How does a small helical protein get a grip on a surface where charged groups, which are comfortable in water, sit right beside oily ones, which are better off covered? That was the problem posed by this site on a DUF6894 domain-containing protein from Sphingomonadales.

Target sequence: MADTYPPRSYYFHVRNGQGLIRDEEGQMVSPDKSIRQIAIEGARSVMAADVLEGFLDLSGQIEVDDDRHATILTVRFDEAIVMK

Starting minibinder, 68 residues: MTRDEQAEALWRDFRRRNPGGPSSELIRAKYELTRAYRRFLQEKFGDDDVDVSEAEFEELKAEFERQQ

Folding the sequences together gives this model.
């Protein structure tokens, strides 16, 4: 069945106005998981860490590369939250 | 070793000791570790972007981990 295929590596880079943090180790992600949802939740988690330090930089984003080094997805921080 | 190589080495050691965890929290954990290390470099050298030898990095790593 397709849902028994092995996980694949994805690389979740964090870019904001102060620089780039590359993910050279990557993460094994099962094919039944949403890469986009992981990146959205990652962006929210990074922003939460920044807010605890007293700032919020909405110009940041998560850039996701697959195991062929192709960027398959970019999630901007302002796409991951709703401003109210 | 560039600062990025230093941070990646710290991350790989952390991951060996702490396997698993939700993918989105791993993104945050690496972000927090990298920023903490860059602050450590800034405090120690007045510059958060320094190249060091492998031997120098082992001393820096030990000092950084004692402070965490």
């Amino acid at each position: 069945m397709a849902d028994t295929y092995p996980p694949r590596s994805y690389y979740f880079h964090v870019r904001n106005g102060q620089g780039l943090i590359r993910d050279e180790e990557g993460q094994m992600v099962s094919p039944d998981k949403s890469i986009r949802q992981i990146a959205i939740e990652g962006a929210r988690s990074v922003m939460a860490a920044d807010v605890l330090e007293g700032f919020l930089d909405l110009s940041g984003q998560i850039e996701v590369d697959d195991d062929r080094h192709a960027t398959i997805l970019t999630v901007r921080f302002d796409e991951a939250i709703v401003m109210k | 070793m560039t600062r990025d190589e230093q941070a990646e080495a710290l991350w790989r050691d952390f991951r060996r000791r702490n396997p698993g965890g939700p993918s989105s929290e791993l993104i945050r954990a690496k972000y927090e570790l990298t920023r903490a290390y860059r602050r450590f470099l800034q405090e120690k050298f007045g510059d958060d972007d320094v190249d060091v030898s492998e031997a120098e990095f082992e001393e820096l790593k030990a000092e950084f981990e004692r402070q965490q």

The target offered an acidic loop (Asp23, Glu24, Glu25), a hydrophobic patch (Phe12, Val14, Ile21, Val46) and a helix bearing more acids (Asp50, Glu53). The binder's first helix faced the loop, while its second lay across the patch and the target helix. All structures and binding outcomes here came from a model's predictions, and none was measured in an experiment. Each candidate was made from the parent sequence, meaning the best design up to that point.

## Candidate 1: R15F

The predicted outcome of R15F was no real change in binding. Arg15, in the binder's first helix, had packed against target Glu25 and formed a salt bridge with it. Phenylalanine made no lasting contact, but binder Arg12 took over both jobs, which may explain why the loss was tolerated.

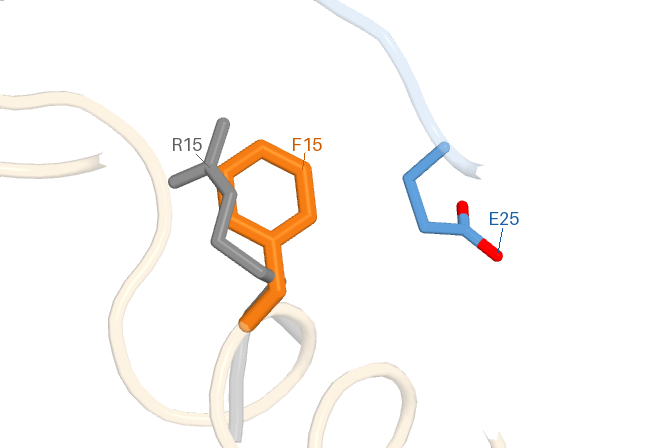
R15F beside target Glu25, with the old side chain in gray, the new one in orange and the target in blue. Each close-up shows one of several predicted models, with close polar atoms joined by dashes; a bond that most other predictions lack is treated as absent in the text.

## Candidate 2: K30Q

The binder bearing K30Q was predicted to stick far worse than the parent sequence. Glutamine kept this second-helix position's hydrogen bond to the backbone of target Arg22, but backbone hydrogen bonds disappeared between binder Glu8 and target Glu25, and between binder Ser23 and target Gln27. Removing a positive charge beside the acidic loop may have unsettled the wider interface.

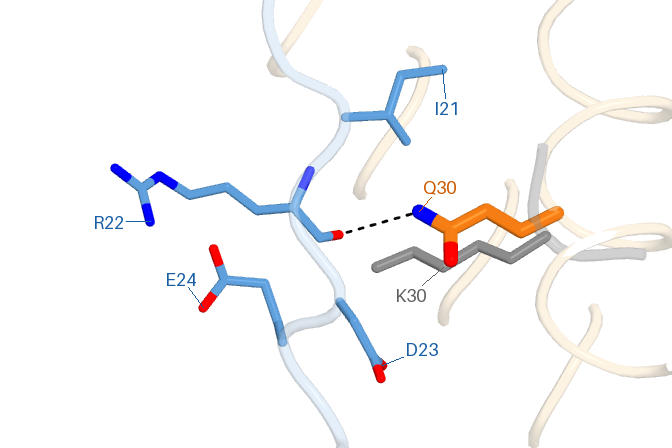
K30Q with target Ile21, Arg22, Asp23 and Glu24.

## Candidate 3: Y31W

Per the model, Y31W probably lowered affinity sharply. Tyr31, in the binder's second helix, had nestled against target Val14, Ile21, Val46 and Asp50 while hydrogen bonding to Asn16 and Asp50. With tryptophan, the binder could not be placed reliably. The larger ring, lacking a hydroxyl, likely suited neither the shape of this spot nor its polar rim.

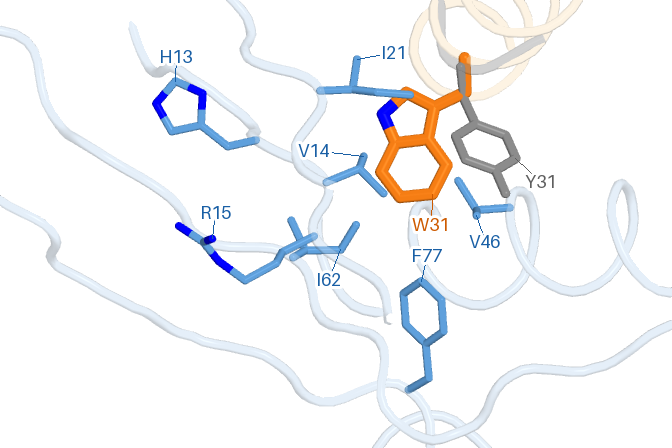
Y31W laid onto the parent's pose, near target Val14, Ile21, Val46 and Ile62.

## Candidate 4: E25D and E32K

Together, E25D and E32K brought no real change in computed binding. In the second helix, shortening the binder's own Glu25 removed a hydrogen bond to target Ser45, while Lys32 rested on target Ala49 as glutamate had. Elsewhere, binder Arg38 gained a hydrogen bond to the backbone of target Leu20, and binder Glu8 lost its bond to the loop. These small trades may have cancelled out.

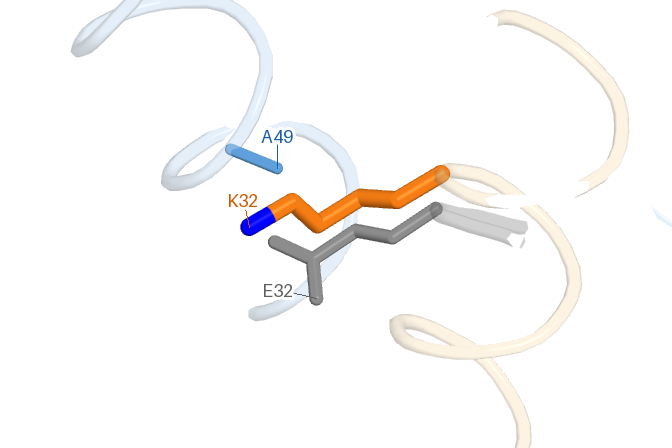
E32K beside target Ala49.

## Candidate 5: W11N

With W11N, the binder was expected to hold the target less well than the parent sequence. Trp11, in the first helix, had both lain against target Glu25 and hydrogen bonded to it. Asparagine only grazed that residue, and binder Glu8 lost its bond to the same residue's backbone. The smaller side chain apparently lacked the reach and surface to replace the indole.

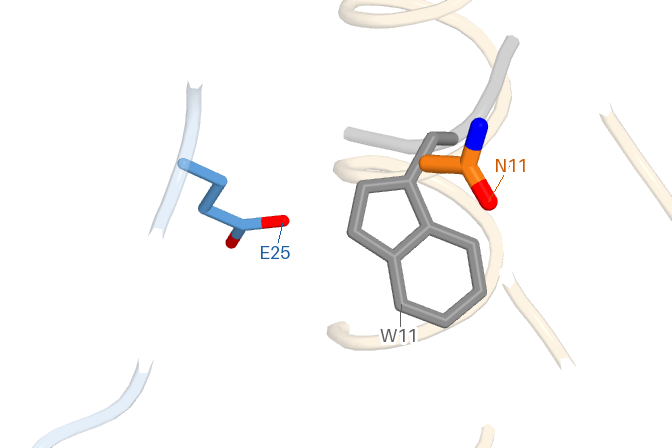
W11N beside target Glu25.

## Candidate 6: R15E and L26Q

According to the model, R15E with L26Q probably cut affinity severely. Binder Arg15 had paired with target Glu25, and Leu26 in the second helix had leaned on target Gln27. No trustworthy bound arrangement emerged for the variant. Repulsion between the new glutamate and the acidic loop was a plausible cause, though losing the leucine could also have mattered.

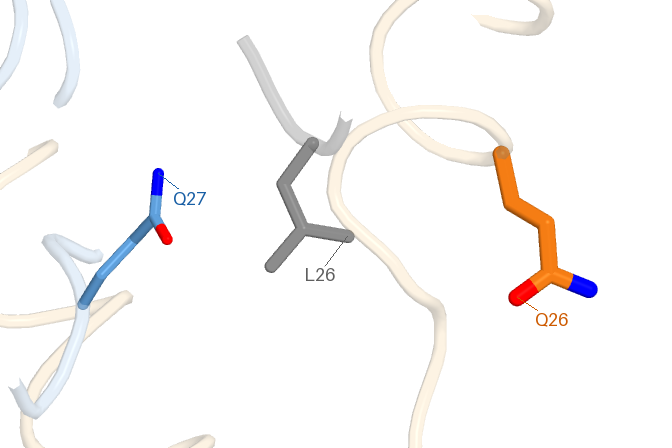
L26Q superimposed on the parent's pose, beside target Gln27.

## Candidate 7: K30L and R39I

The result of K30L and R39I was a large loss of predicted binding. In the parent's second helix, Lys30 had bonded to the backbone of target Arg22, and Arg39 had formed a salt bridge with target Glu53. Hydrocarbon side chains can do neither, and the binder's position became uncertain. Stripping positive charge from an acidic interface likely hurt, but the blame could not be divided.

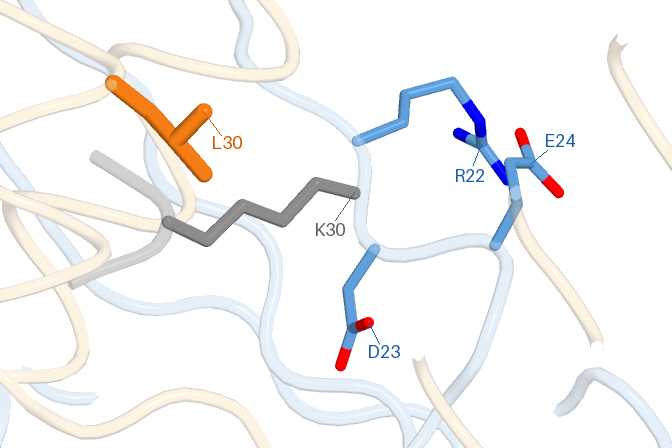
K30L laid onto the parent's pose, with target Arg22, Asp23 and Glu24.

## Candidate 8: Y31P

The binder carrying Y31P stuck far worse than the parent sequence in the model, which found no convincing way to dock it. Proline offers neither the ring that had covered the target's hydrophobic patch nor the hydroxyl that had reached Asn16 and Asp50. Lacking a backbone NH, it may also have distorted the second helix.

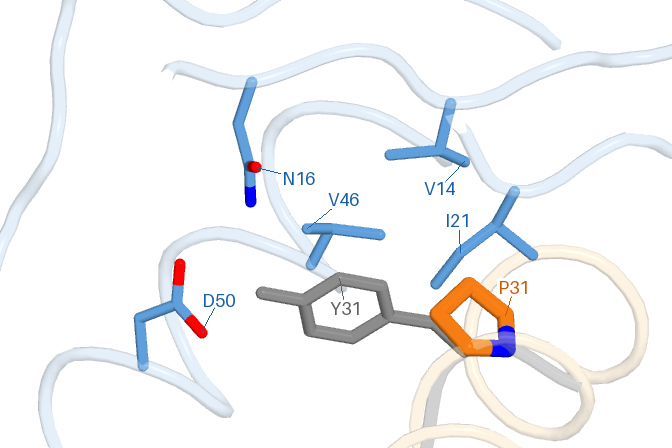
Y31P overlaid on the parent's pose, with target Val14, Asn16, Ile21, Val46 and Asp50.

## Candidate 9: R28Y

R28Y probably left affinity unaltered, by the model's estimate. Tyrosine at this second-helix position lay against target Ser45 and Ala49 just as arginine had, suggesting that packing mattered more here than charge. Binder Arg35 replaced Glu32 as another contact for Ala49, and binder Arg15 lost its salt bridge to target Glu25.

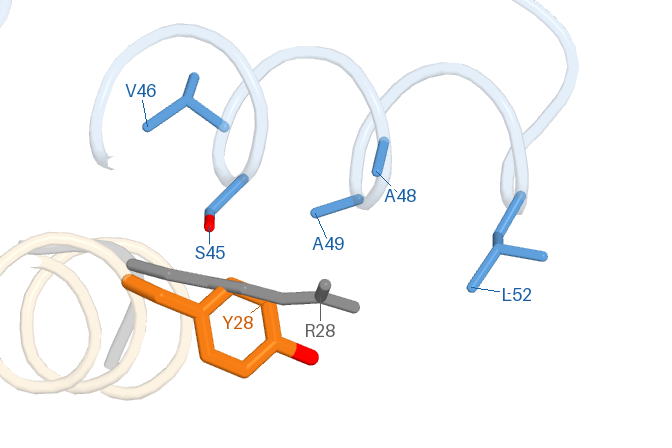
R28Y with target Ser45, Val46, Ala48, Ala49 and Leu52.

## Candidate 10: E8K and E32W

The computed outcome of E8K with E32W was essentially unchanged binding. In the first helix, Lys8 still touched target Glu24 and removed a like-charge pairing with target Glu25, but gave up the backbone hydrogen bond there. Trp32 left target Ala49 and only brushed Glu53. Binder Lys30 gained a salt bridge to target Glu24, and binder Arg28 a hydrogen bond to target Ser45. Gains and losses seemingly balanced, and the starting design remained the parent sequence.

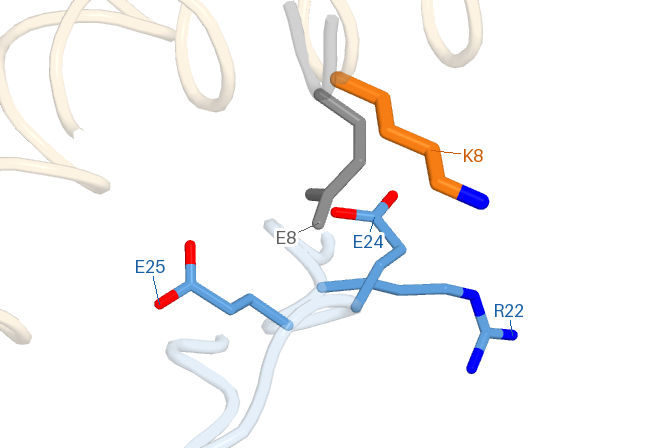
E8K with target Arg22, Glu24 and Glu25.

## Candidate 11: S23G and K30R

The binder bearing S23G and K30R was predicted to stick better than the parent sequence. Arg30 kept the hydrogen bond to the backbone of target Arg22, added packing against Ile21 and Asp23, and formed a salt bridge with Asp23. In the binder's loop, Gly23 retained the backbone bond to target Gln27 but shed serine's side-chain contacts with Gln27 and Ile38. Binder Arg38 picked up a bond to the backbone of target Leu20, while binder Glu8 lost its bond to the acidic loop.

Arginine's longer reach and broad charged tip offered a tempting explanation, but neither mutation was tested alone. Both were carried forward in the new parent sequence.

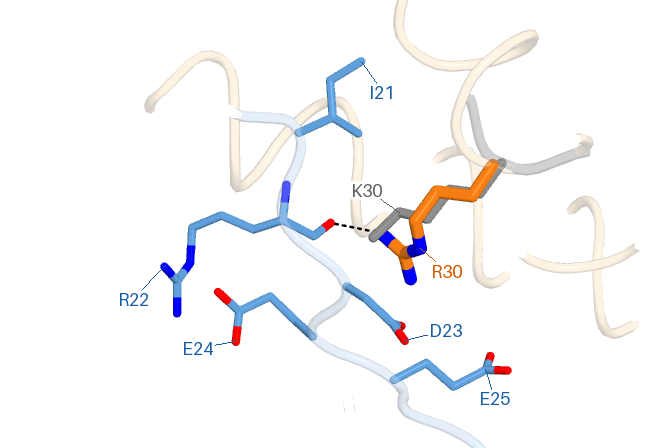
K30R alongside target residues Ile21 through Glu25.

## Candidate 12: W11M and R15E

Per the model, W11M and R15E probably weakened affinity greatly. Both original residues had gripped target Glu25 from the first helix, and without them no dependable complex was found. Since phenylalanine had been tolerated at position 15, an acid there may be worse than merely losing the arginine, although R15E never appeared on its own.

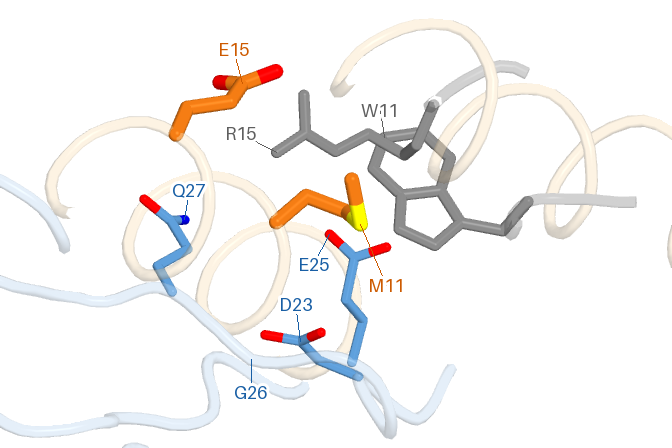
W11M and R15E laid onto the parent's pose, with target Asp23, Glu25, Gly26 and Gln27.

## Candidate 13: G23Q and R28W

G23Q with R28W produced a steep drop in modelled binding. Binder Gln23 kept the backbone bond to target Gln27, and even added packing against Gln27 and Ile38 and a hydrogen bond to the backbone of Met28. Binder Trp28 touched target Ser45 but not Ala49, and binder Glu32 ended up near the like charge of target Glu53. The extra bulk may have shifted the helix, but the contacts did not clearly explain so large a loss.

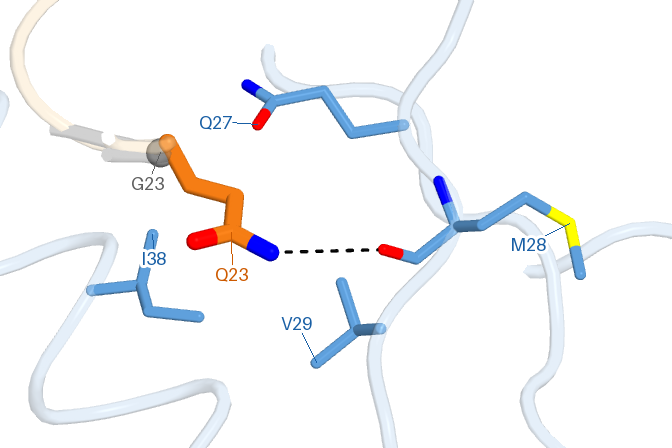
G23Q with target Gln27, Met28, Val29 and Ile38.

## Candidate 14: E65R

With E65R, the binder was expected to hold on better than the parent sequence. Position 65 lay in the third helix, and neither residue there made steady contact with the target. Binder Glu8 did regain its hydrogen bond to the backbone of target Glu25. A more positive overall charge might suit this acidic site, though no direct contact accounted for the gain. E65R joined the parent sequence.

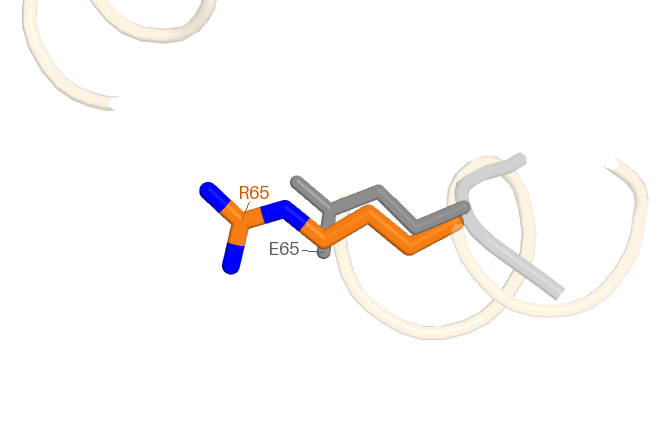
E65R, with no target residue close enough to be drawn.

## Candidate 15: R38V

The model indicated that R38V probably lowered affinity. Arg38, in the second helix, had donated a hydrogen bond to the backbone of target Leu20, whereas the short, nonpolar valine found no stable partner. The missing bond was the likeliest cause, perhaps compounded by valine's modest tendency to form helices.

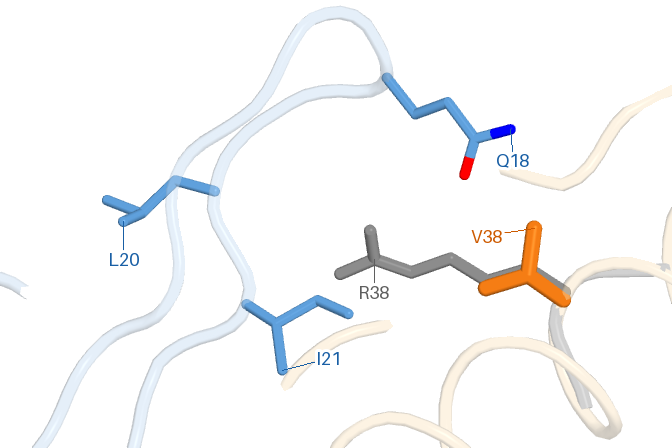
R38V with target Gln18, Leu20 and Ile21.

## Candidate 16: R35L

The predicted outcome of R35L was a loss of binding. From the second helix, Arg35 had formed salt bridges with target Asp50 and Glu53 and rested against Phe55. Leucine met target Gln18 and Ile21 instead. Binder Arg38 gained a bond to the backbone of Gln18, but binder Arg30 lost its Ile21 packing and its salt bridge to target Asp23. The new contacts apparently could not repay the lost charge pairs, and the mutation was not kept.

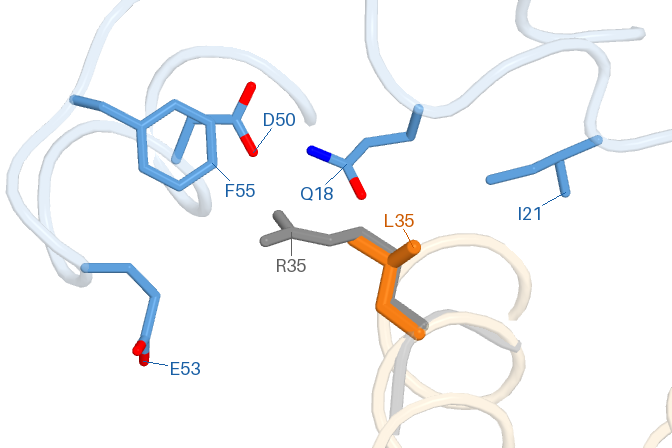
R35L with target Gln18, Ile21, Asp50, Glu53 and Phe55.

## What this target wants

The best design was candidate 14, which carried S23G, K30R and E65R. It was predicted to bind better than the start, with a confidently modelled interface.

Final sequence: MTRDEQAEALWRDFRRRNPGGPGSELIRARYELTRAYRRFLQEKFGDDDVDVSEAEFEELKAEFRRQQ

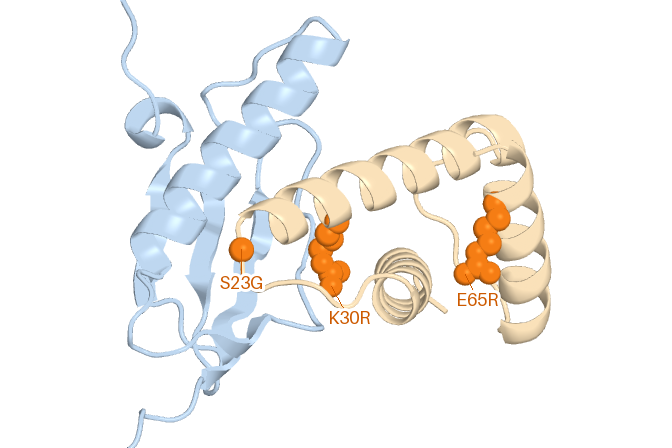
The final complex, with the target in pale blue, the binder in pale orange and the side chains that differ from the start as orange spheres.

The predictions favored a second helix centered on Tyr31, whose ring covered the hydrophobic patch while its hydroxyl met target Asn16 and Asp50. Binder Ile27 and Thr34 packed alongside but were never varied. Around this core, long positive side chains were preferred: Arg30 for target Asp23 and the Arg22 backbone, Arg35 for target Asp50 and Glu53, and Arg38 for the backbone of target Leu20. In the first helix, the favored arrangement held target Glu25 with the large ring of Trp11 and a nearby arginine.

Binder positions 8, 25 and 32 looked more forgiving, and position 28 accepted tyrosine. Glycine at 23 was favored in company with Arg30, as was arginine at the distant position 65. The predictions argued against tryptophan or proline at 31, a small polar residue at 11, and uncharged replacements at 30, 35 or 38. On the weaker evidence of paired mutations, they also discouraged an acid at 15 and added bulk at both 23 and 28.